The target is a DUF3489 domain-containing protein from Roseobacteraceae.

Target sequence: MTEQQSQPLKTDHAKPRPSKLAGRTKSGELCKLLSRRSGATVAQLQSKLDWQPHTIRAAISRLRKAGVTIDLDRSGRSPRYRIVSHGADQ

Starting nanobody, numbered sequentially along the chain: QVQLVESGGGLVQAGGSLRLSCAASGIAFLIYIFAWYRQDPGKQRALVARIAPNSRTTYDDSVKGRFTISRDNAKNTVHLQMNSLKPEDTAVYYCNATEVLTGAQYWGQGTQVTVSS

The two are predicted to dock like this:
Amino acid sequence: MTEQQSQPLKTDHAKPRPSKLAGRTKSGELCKLLSRRSGATVAQLQSKLDWQPHTIRAAISRLRKAGVTIDLDRSGRSPRYRIVSHGADQ
Amino acid sequence: QVQLVESGGGLVQAGGSLRLSCAASGIAFLIYIFAWYRQDPGKQRALVARIAPNSRTTYDDSVKGRFTISRDNAKNTVHLQMNSLKPEDTAVYYCNATEVLTGAQYWGQGTQVTVSS
């Protein structure tokens, strides 16, 4: 039986998975989806982020506590979350 | 690719004003807390001012009433208006971005502020 120790990846190459790049992090993807004009439903966020609904709701709650304004639009078939910008400097 | 680029530093007489700018790119700006830090010669970086995504601010006591941090979410920029400058404000000023959900931090290269008496 031959068991090989894990080997370090070369530092001059790309990381084993590109999921750690800026703009490709799960939190960055969440922000991008919520910034769309239509926002996103929990089902859409679950599908695109591969998160459970409770994880999505917890992340939204943490964003709100940190001061990110997130509306919940109930006018359609499913509730949609959307980041609301307050404008330039105010 | 995350970048924070500071500008607006320079040499100014005591009592004068400077406006620092931090241009952020490659990040989801709206989920970041931004801050200005400064580093005096021979000392560690110290917090000067912090601004949350909803534009709530906090300041070090030594700059309250003289410095104002602001953010422009449309232009992805953060500013530090520095009024009534004193020689002890002389330092390298750094922009910092901290992601709300992960705590990931990014730093700019710094901009020198020199206040002469």

All structures and effects on binding described here are computed predictions, not laboratory measurements.

The first candidate changes the binder by Ile31→Glu + Pro53→Met. In the starting parent, Ile31 in CDR1 rests against target Ser27, Cys31 and Leu63, and Pro53 in CDR2 against target Val68. The pair is predicted to be severely damaging. No reliable complex emerges, perhaps because a carboxylate suits this largely nonpolar patch poorly.

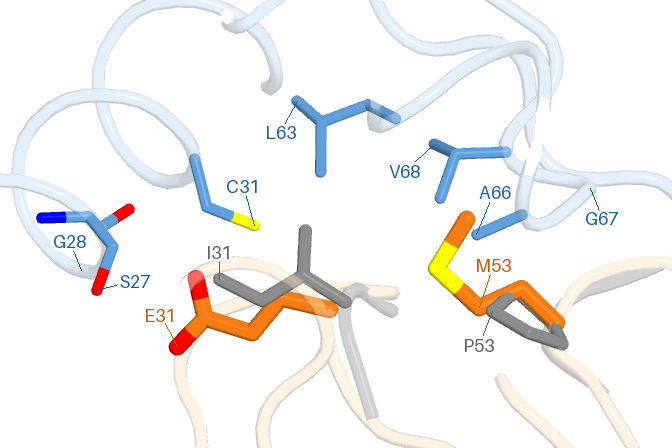
Ile31→Glu + Pro53→Met on the parent's pose, with old side chains gray, new ones orange and target residues, including Cys31, Leu63 and Val68, blue. Only one of the repeated predictions is pictured each time, with dashes for its possible hydrogen bonds; only those that persist from model to model count as bonds in the text.

In Asn54→Asp + Glu99→Arg, the original CDR2 asparagine shares a backbone hydrogen bond with target Gly67, and the CDR3 glutamate hydrogen-bonds to target Ser27. The predicted effect is very damaging. Asp54 keeps its bond, but Arg99 only grazes target Gly28. The binder shifts and Ile31 leaves target Ser27 and Leu63, suggesting that the glutamate helps position it.

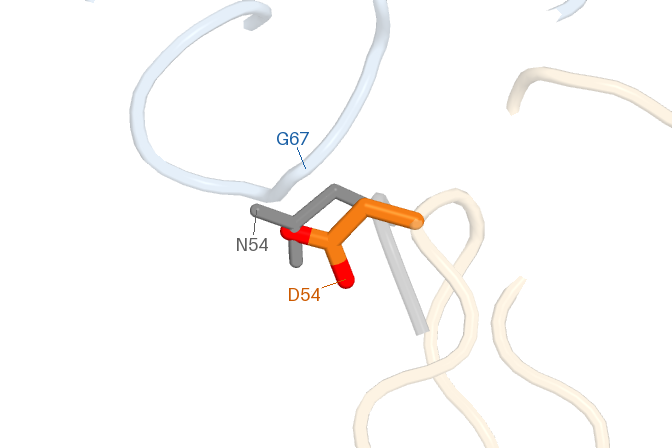
Asn54→Asp beside target Gly67.

Next comes Leu30→Val + Val100→Phe + Leu101→Glu. Binder Leu30 in CDR1 only skims the target, while in CDR3 Val100 meets target Leu63 and Ala66, and Leu101 sits among target Ser27, Ala59, Arg62 and Leu63, with a backbone hydrogen bond to Arg62. This candidate is predicted to be highly damaging. Its placement is uncertain, and burying a charge at 101 or crowding position 100 could be responsible.

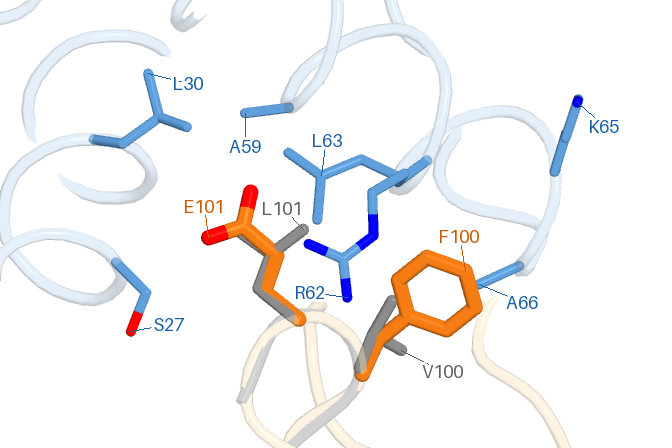
Val100→Phe + Leu101→Glu on the parent's pose, near target Arg62, Leu63 and Ala66.

Gly26→Trp + Ala28→Leu + Leu30→Arg alters CDR1, where Gly26 grazes target Ala22 and Gly23, Ala28 contacts target Cys31, and Leu30 lies near target Ile83. The combination is predicted to be damaging. Leu28 adds target Lys32 and Arg30 reaches target Ser85, but Ile31 loses contacts and Glu99 its hydrogen bond. The larger side chains may lever the binder off the central patch.

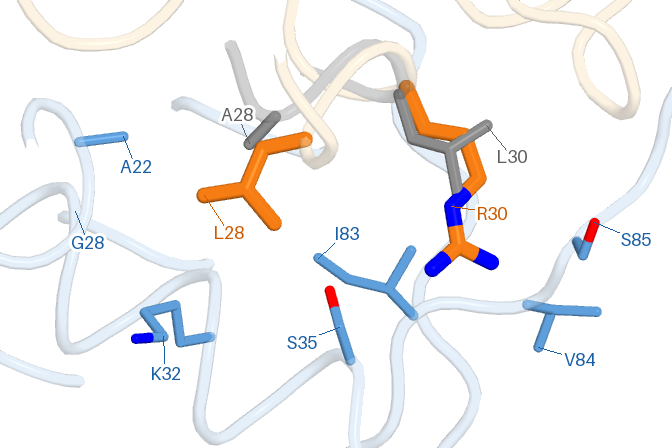
Ala28→Leu + Leu30→Arg near target Lys32 and Ser85, with the parent overlaid on the new pose.

Leu30→Trp + Pro53→Ser replaces the leucine brushing target Cys31, Ser35, Val68 and Ile83, and the proline against target Val68. Together they are predicted to be severely damaging. There is no dependable pose to interpret, though tryptophan may be too bulky and serine may loosen CDR2.

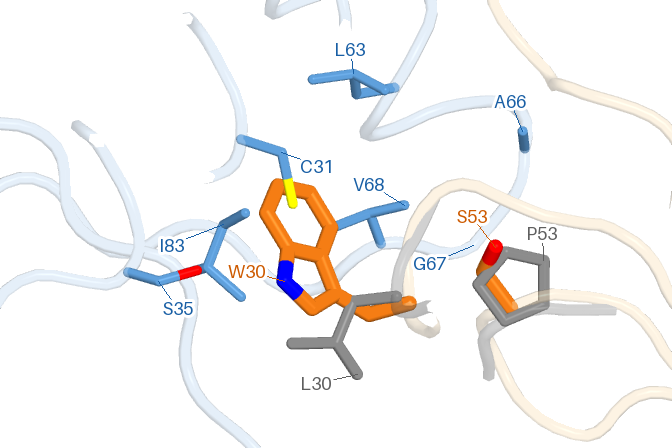
Leu30→Trp + Pro53→Ser on the parent's pose, near target Cys31, Val68 and Ile83.

Glu99→Lys + Val100→Leu + Thr102→Leu involves the hydrogen bond to target Ser27, the valine against target Leu63 and Ala66, and a threonine lightly touching that same serine. The set is predicted to be very damaging. The binder finds no clear position, possibly because lysine cannot accept a hydrogen bond as glutamate does, or because the leucines crowd CDR3.

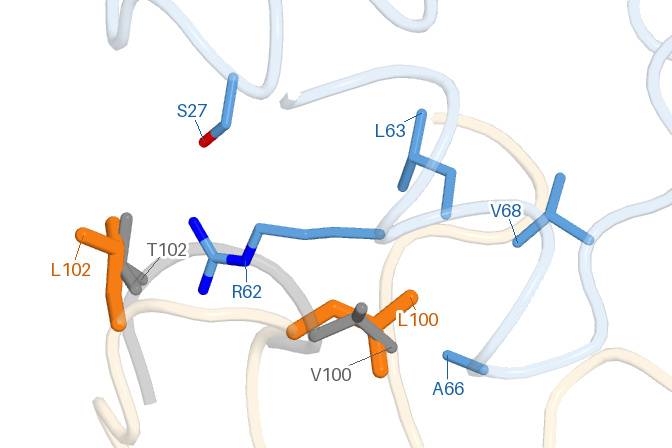
Val100→Leu + Thr102→Leu on the parent's pose, near target Ser27, Leu63 and Ala66.

Thr98→Ile + Gly103→Lys changes two CDR3 residues that have no consistent contact with the target. It is predicted to be advantageous, and this candidate becomes the parent. Neither new residue engages the target steadily, so contacts do not explain the gain. An effect on loop shape is possible.

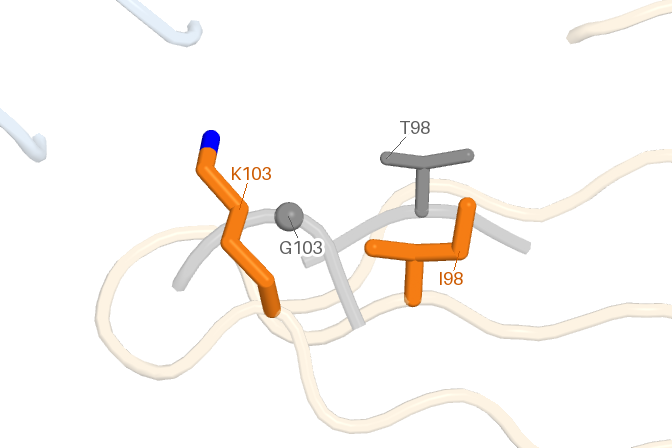
Thr98→Ile + Gly103→Lys, with no target residue close enough to draw.

In Ile51→Ser + Ser55→Ala + Leu101→Tyr, the two original CDR2 residues only brush target Asp89, whereas Leu101 fills the space between target Ser27, Ala59, Arg62 and Leu63. The predicted result is severely damaging. No trustworthy complex forms, and one possible cause is a tyrosine ring too large for the leucine's site.

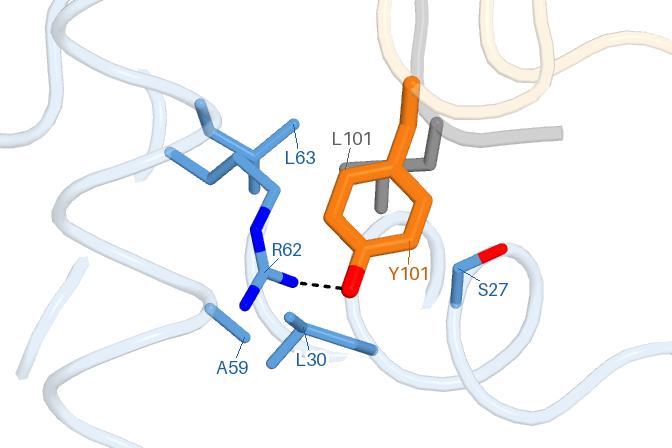
Leu101→Tyr among target Ser27, Ala59, Arg62 and Leu63.

Leu101→Ala + Tyr106→Ser changes that same leucine and a CDR3 tyrosine with no steady target partner. This is predicted to be highly damaging. Ala101 retains only target Ser27, and as the binder slides, Ala28 and Ile31 lose contacts too. A methyl group probably fills too little of the site to anchor the loop.

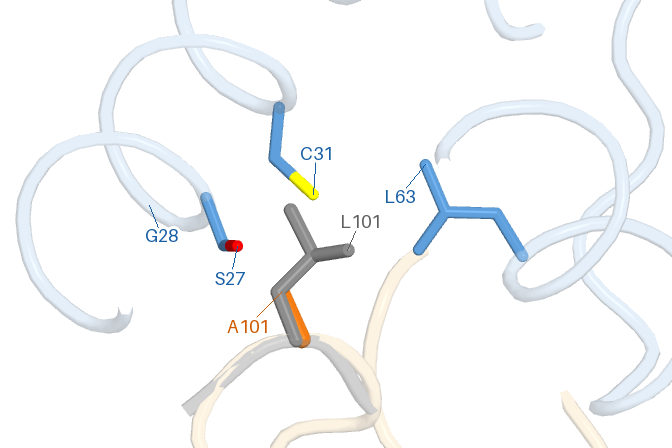
Leu101→Ala near target Ser27 and Leu63, with the parent overlaid on the new pose.

Ile51→Tyr + Glu99→Gln + Tyr106→Asn replaces the isoleucine near target Asp89, the glutamate bonded to target Ser27 and the unengaged tyrosine. These changes are predicted to be very damaging. Neither Tyr51 nor Asn106 holds a contact, and Gln99 merely grazes the serine. Ile31 also loses that serine and Leu101 loses target Ala59. The neutral amide may be a poorer hydrogen-bond acceptor than the carboxylate.

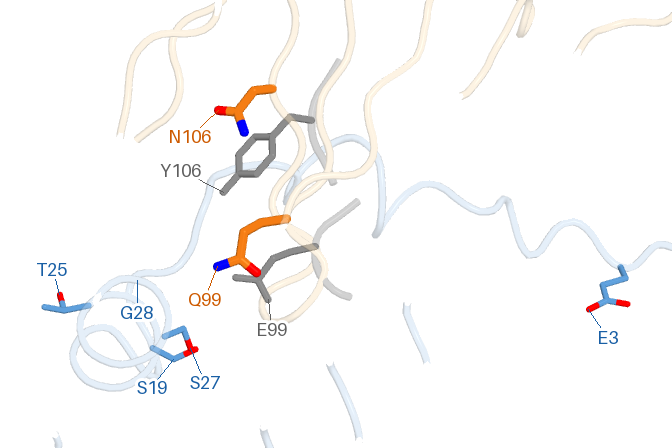
Glu99→Gln + Tyr106→Asn with target Thr25, Ser27 and Gly28.

Ala52→Leu + Thr57→Ala lies in CDR2, where Ala52 lightly touches target Ala66 and Thr57 has no lasting contact. The pair is predicted to be advantageous and is carried into the parent. The pose shifts, yet Leu52 still only brushes target Ala66, so the contacts offer no clear reason.

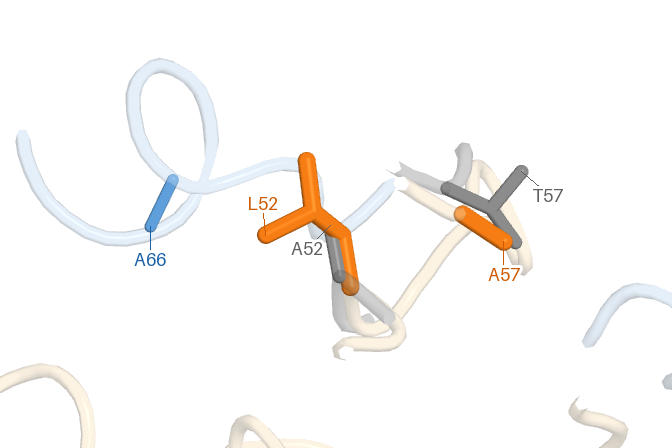
Ala52→Leu + Thr57→Ala with target Ala66.

Leu52→Ala + Ser55→Gly + Glu99→Asp changes the leucine near target Ala66, a serine skimming target Ala88 and Asp89, and the partner of target Ser27. The candidate is predicted to be damaging. Asp99 keeps the hydrogen bond, Ala52 keeps a light touch and Gly55 disengages. The binder shifts, which could reflect the shorter acid or the altered CDR2.

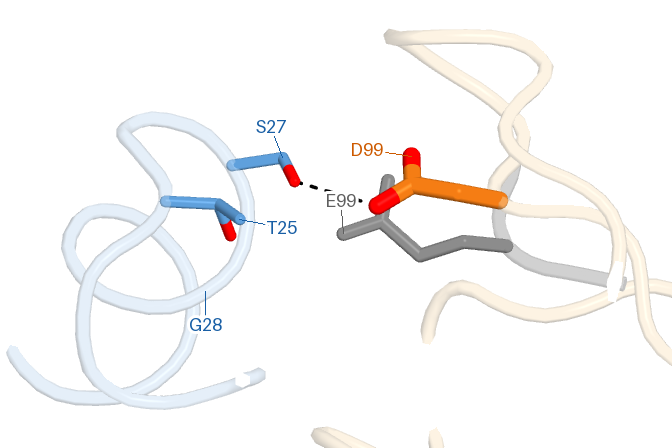
Glu99→Asp beside target Thr25, Ser27 and Gly28.

For Pro53→Glu + Leu101→Ile, the parent's proline lies against target Gly67 and Val68, and its leucine against target Ser27, Ala59, Arg62 and Leu63. A severely damaging effect is predicted. The binder cannot be placed reliably. Charge at a nonpolar contact may be the cause, or isoleucine's branching may fit poorly despite its similar size.

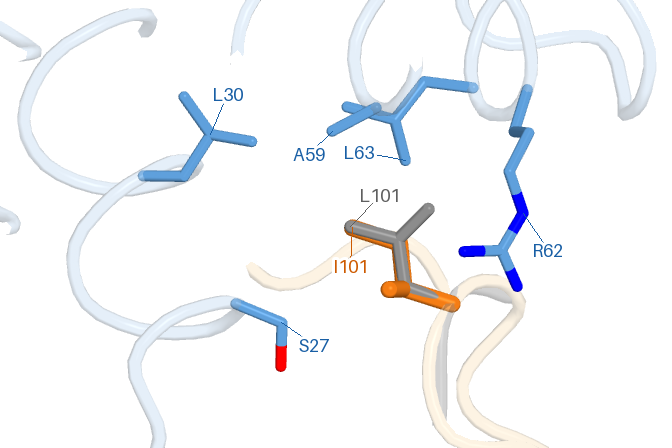
Leu101→Ile on the parent's pose, among target Ala59, Arg62 and Leu63.

Ala28→Pro + Tyr32→Val + Ile33→Thr alters CDR1, where Ala28 contacts target Cys31 and the other two have no steady partner. The trio is predicted to be advantageous and joins the parent. Pro28 covers target Gly28 as well as Cys31, and Thr33 grazes target Ala66. In the shifted pose, binder Leu30 meets target Ile83, Ile31 adds target Val68, and framework Asn73 hydrogen-bonds to target Ser85, though Val100 leaves target Leu63. Proline may stiffen the loop while adding compact nonpolar surface, but its contribution is not isolated.

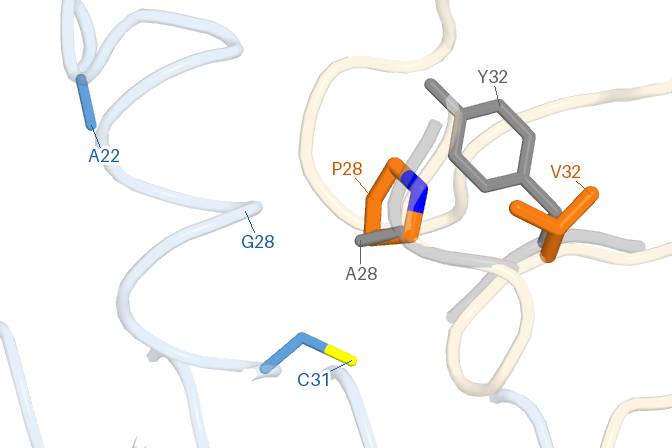
Ala28→Pro + Tyr32→Val with target Ala22, Gly28 and Cys31.

Glu99→Pro + Val100→Tyr + Leu101→Gly rewrites the CDR3 stretch that bonds to target Ser27 and Arg62 and covers target Ala59, Leu63 and Ala66. It is predicted to be highly damaging. The binder docks differently, with Pro99 disengaged, Tyr100 against target Leu63 and Ala66, and the Gly101 backbone bonded to target Thr25. These contacts apparently cannot replace those of glutamate and leucine.

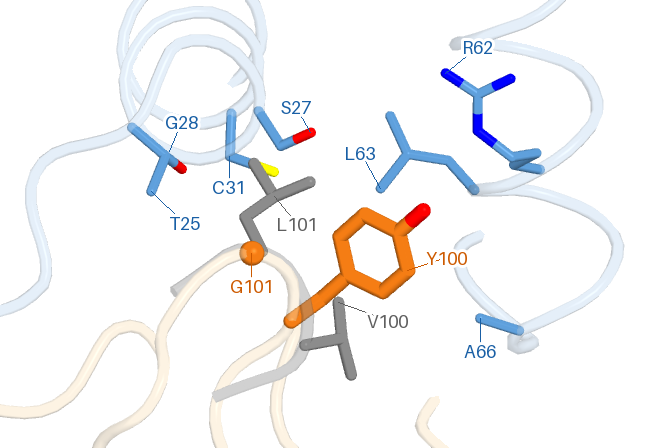
Val100→Tyr + Leu101→Gly near target Thr25, Leu63 and Ala66, with the parent overlaid on the new pose.

In Pro28→Leu + Asn54→Lys + Tyr106→Asn, the proline touches target Gly28 and Cys31, the asparagine bonds to target Gly67 through backbone and side chain, and the tyrosine now hydrogen-bonds to target Arg24. The changes are predicted to be very damaging. Leu28 meets target Cys31 and Lys32, Lys54 loses the side-chain bond, and Asn106 disengages. Ile31 and Glu99 lose the same contacts as in the earlier Leu28 candidate, hinting that bulk at 28 displaces the binder.

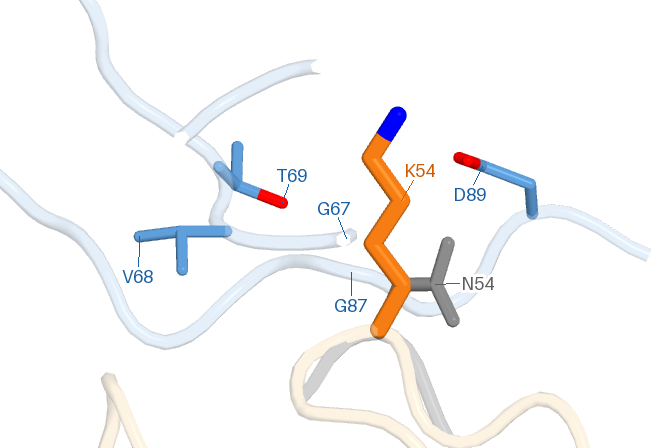
Asn54→Lys near target Gly67, Val68 and Thr69, with the parent overlaid on the new pose.

The best design carries Ala28→Pro + Tyr32→Val + Ile33→Thr + Ala52→Leu + Thr57→Ala + Thr98→Ile + Gly103→Lys. Together these are predicted to be highly advantageous over the start, and the interface is modelled with confidence.

Final sequence: QVQLVESGGGLVQAGGSLRLSCAASGIPFLIVTFAWYRQDPGKQRALVARILPNSRATYDDSVKGRFTISRDNAKNTVHLQMNSLKPEDTAVYYCNAIEVLTKAQYWGQGTQVTVSS

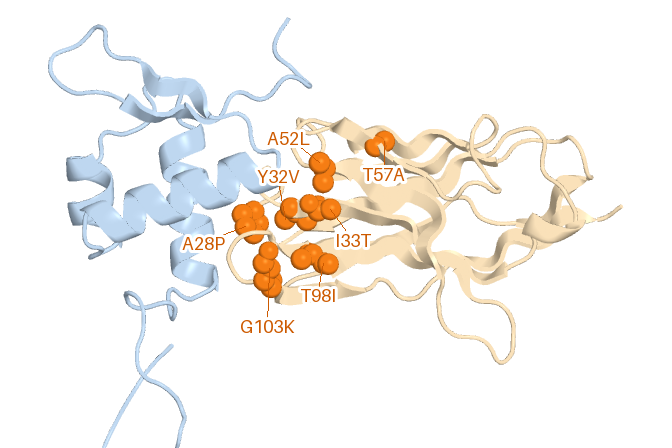
The final complex, with the target pale blue, the binder pale orange and side chains that differ from the start as orange spheres.

The predictions favor a binder that covers the target's helical surface around Ser27, Cys31, Leu63 and Ala66 with modestly sized nonpolar side chains. Binder Leu101 and Ile31 form the centre, supported by Val100, Leu30 and a compact Pro28, while Pro53 covers the target loop at Gly67 and Val68. Hydrogen bonds surround this packing. An acid at binder position 99, glutamate in the best design, engages target Ser27, Asn54 pairs with target Gly67, and the Leu101 backbone bonds to target Arg62. At the edges, Asn73 reaches target Ser85, and Thr102 and Tyr106 meet target Arg24.

The predictions disfavor candidates that replace Leu101 or Pro53, remove the acid at 99, put charge at 31, or add bulk at 28, 30 or 100. Because changes always come in groups, each of these preferences is an inference. The favored candidates keep the central residues and mostly adjust loop neighbours that touch the target little or not at all.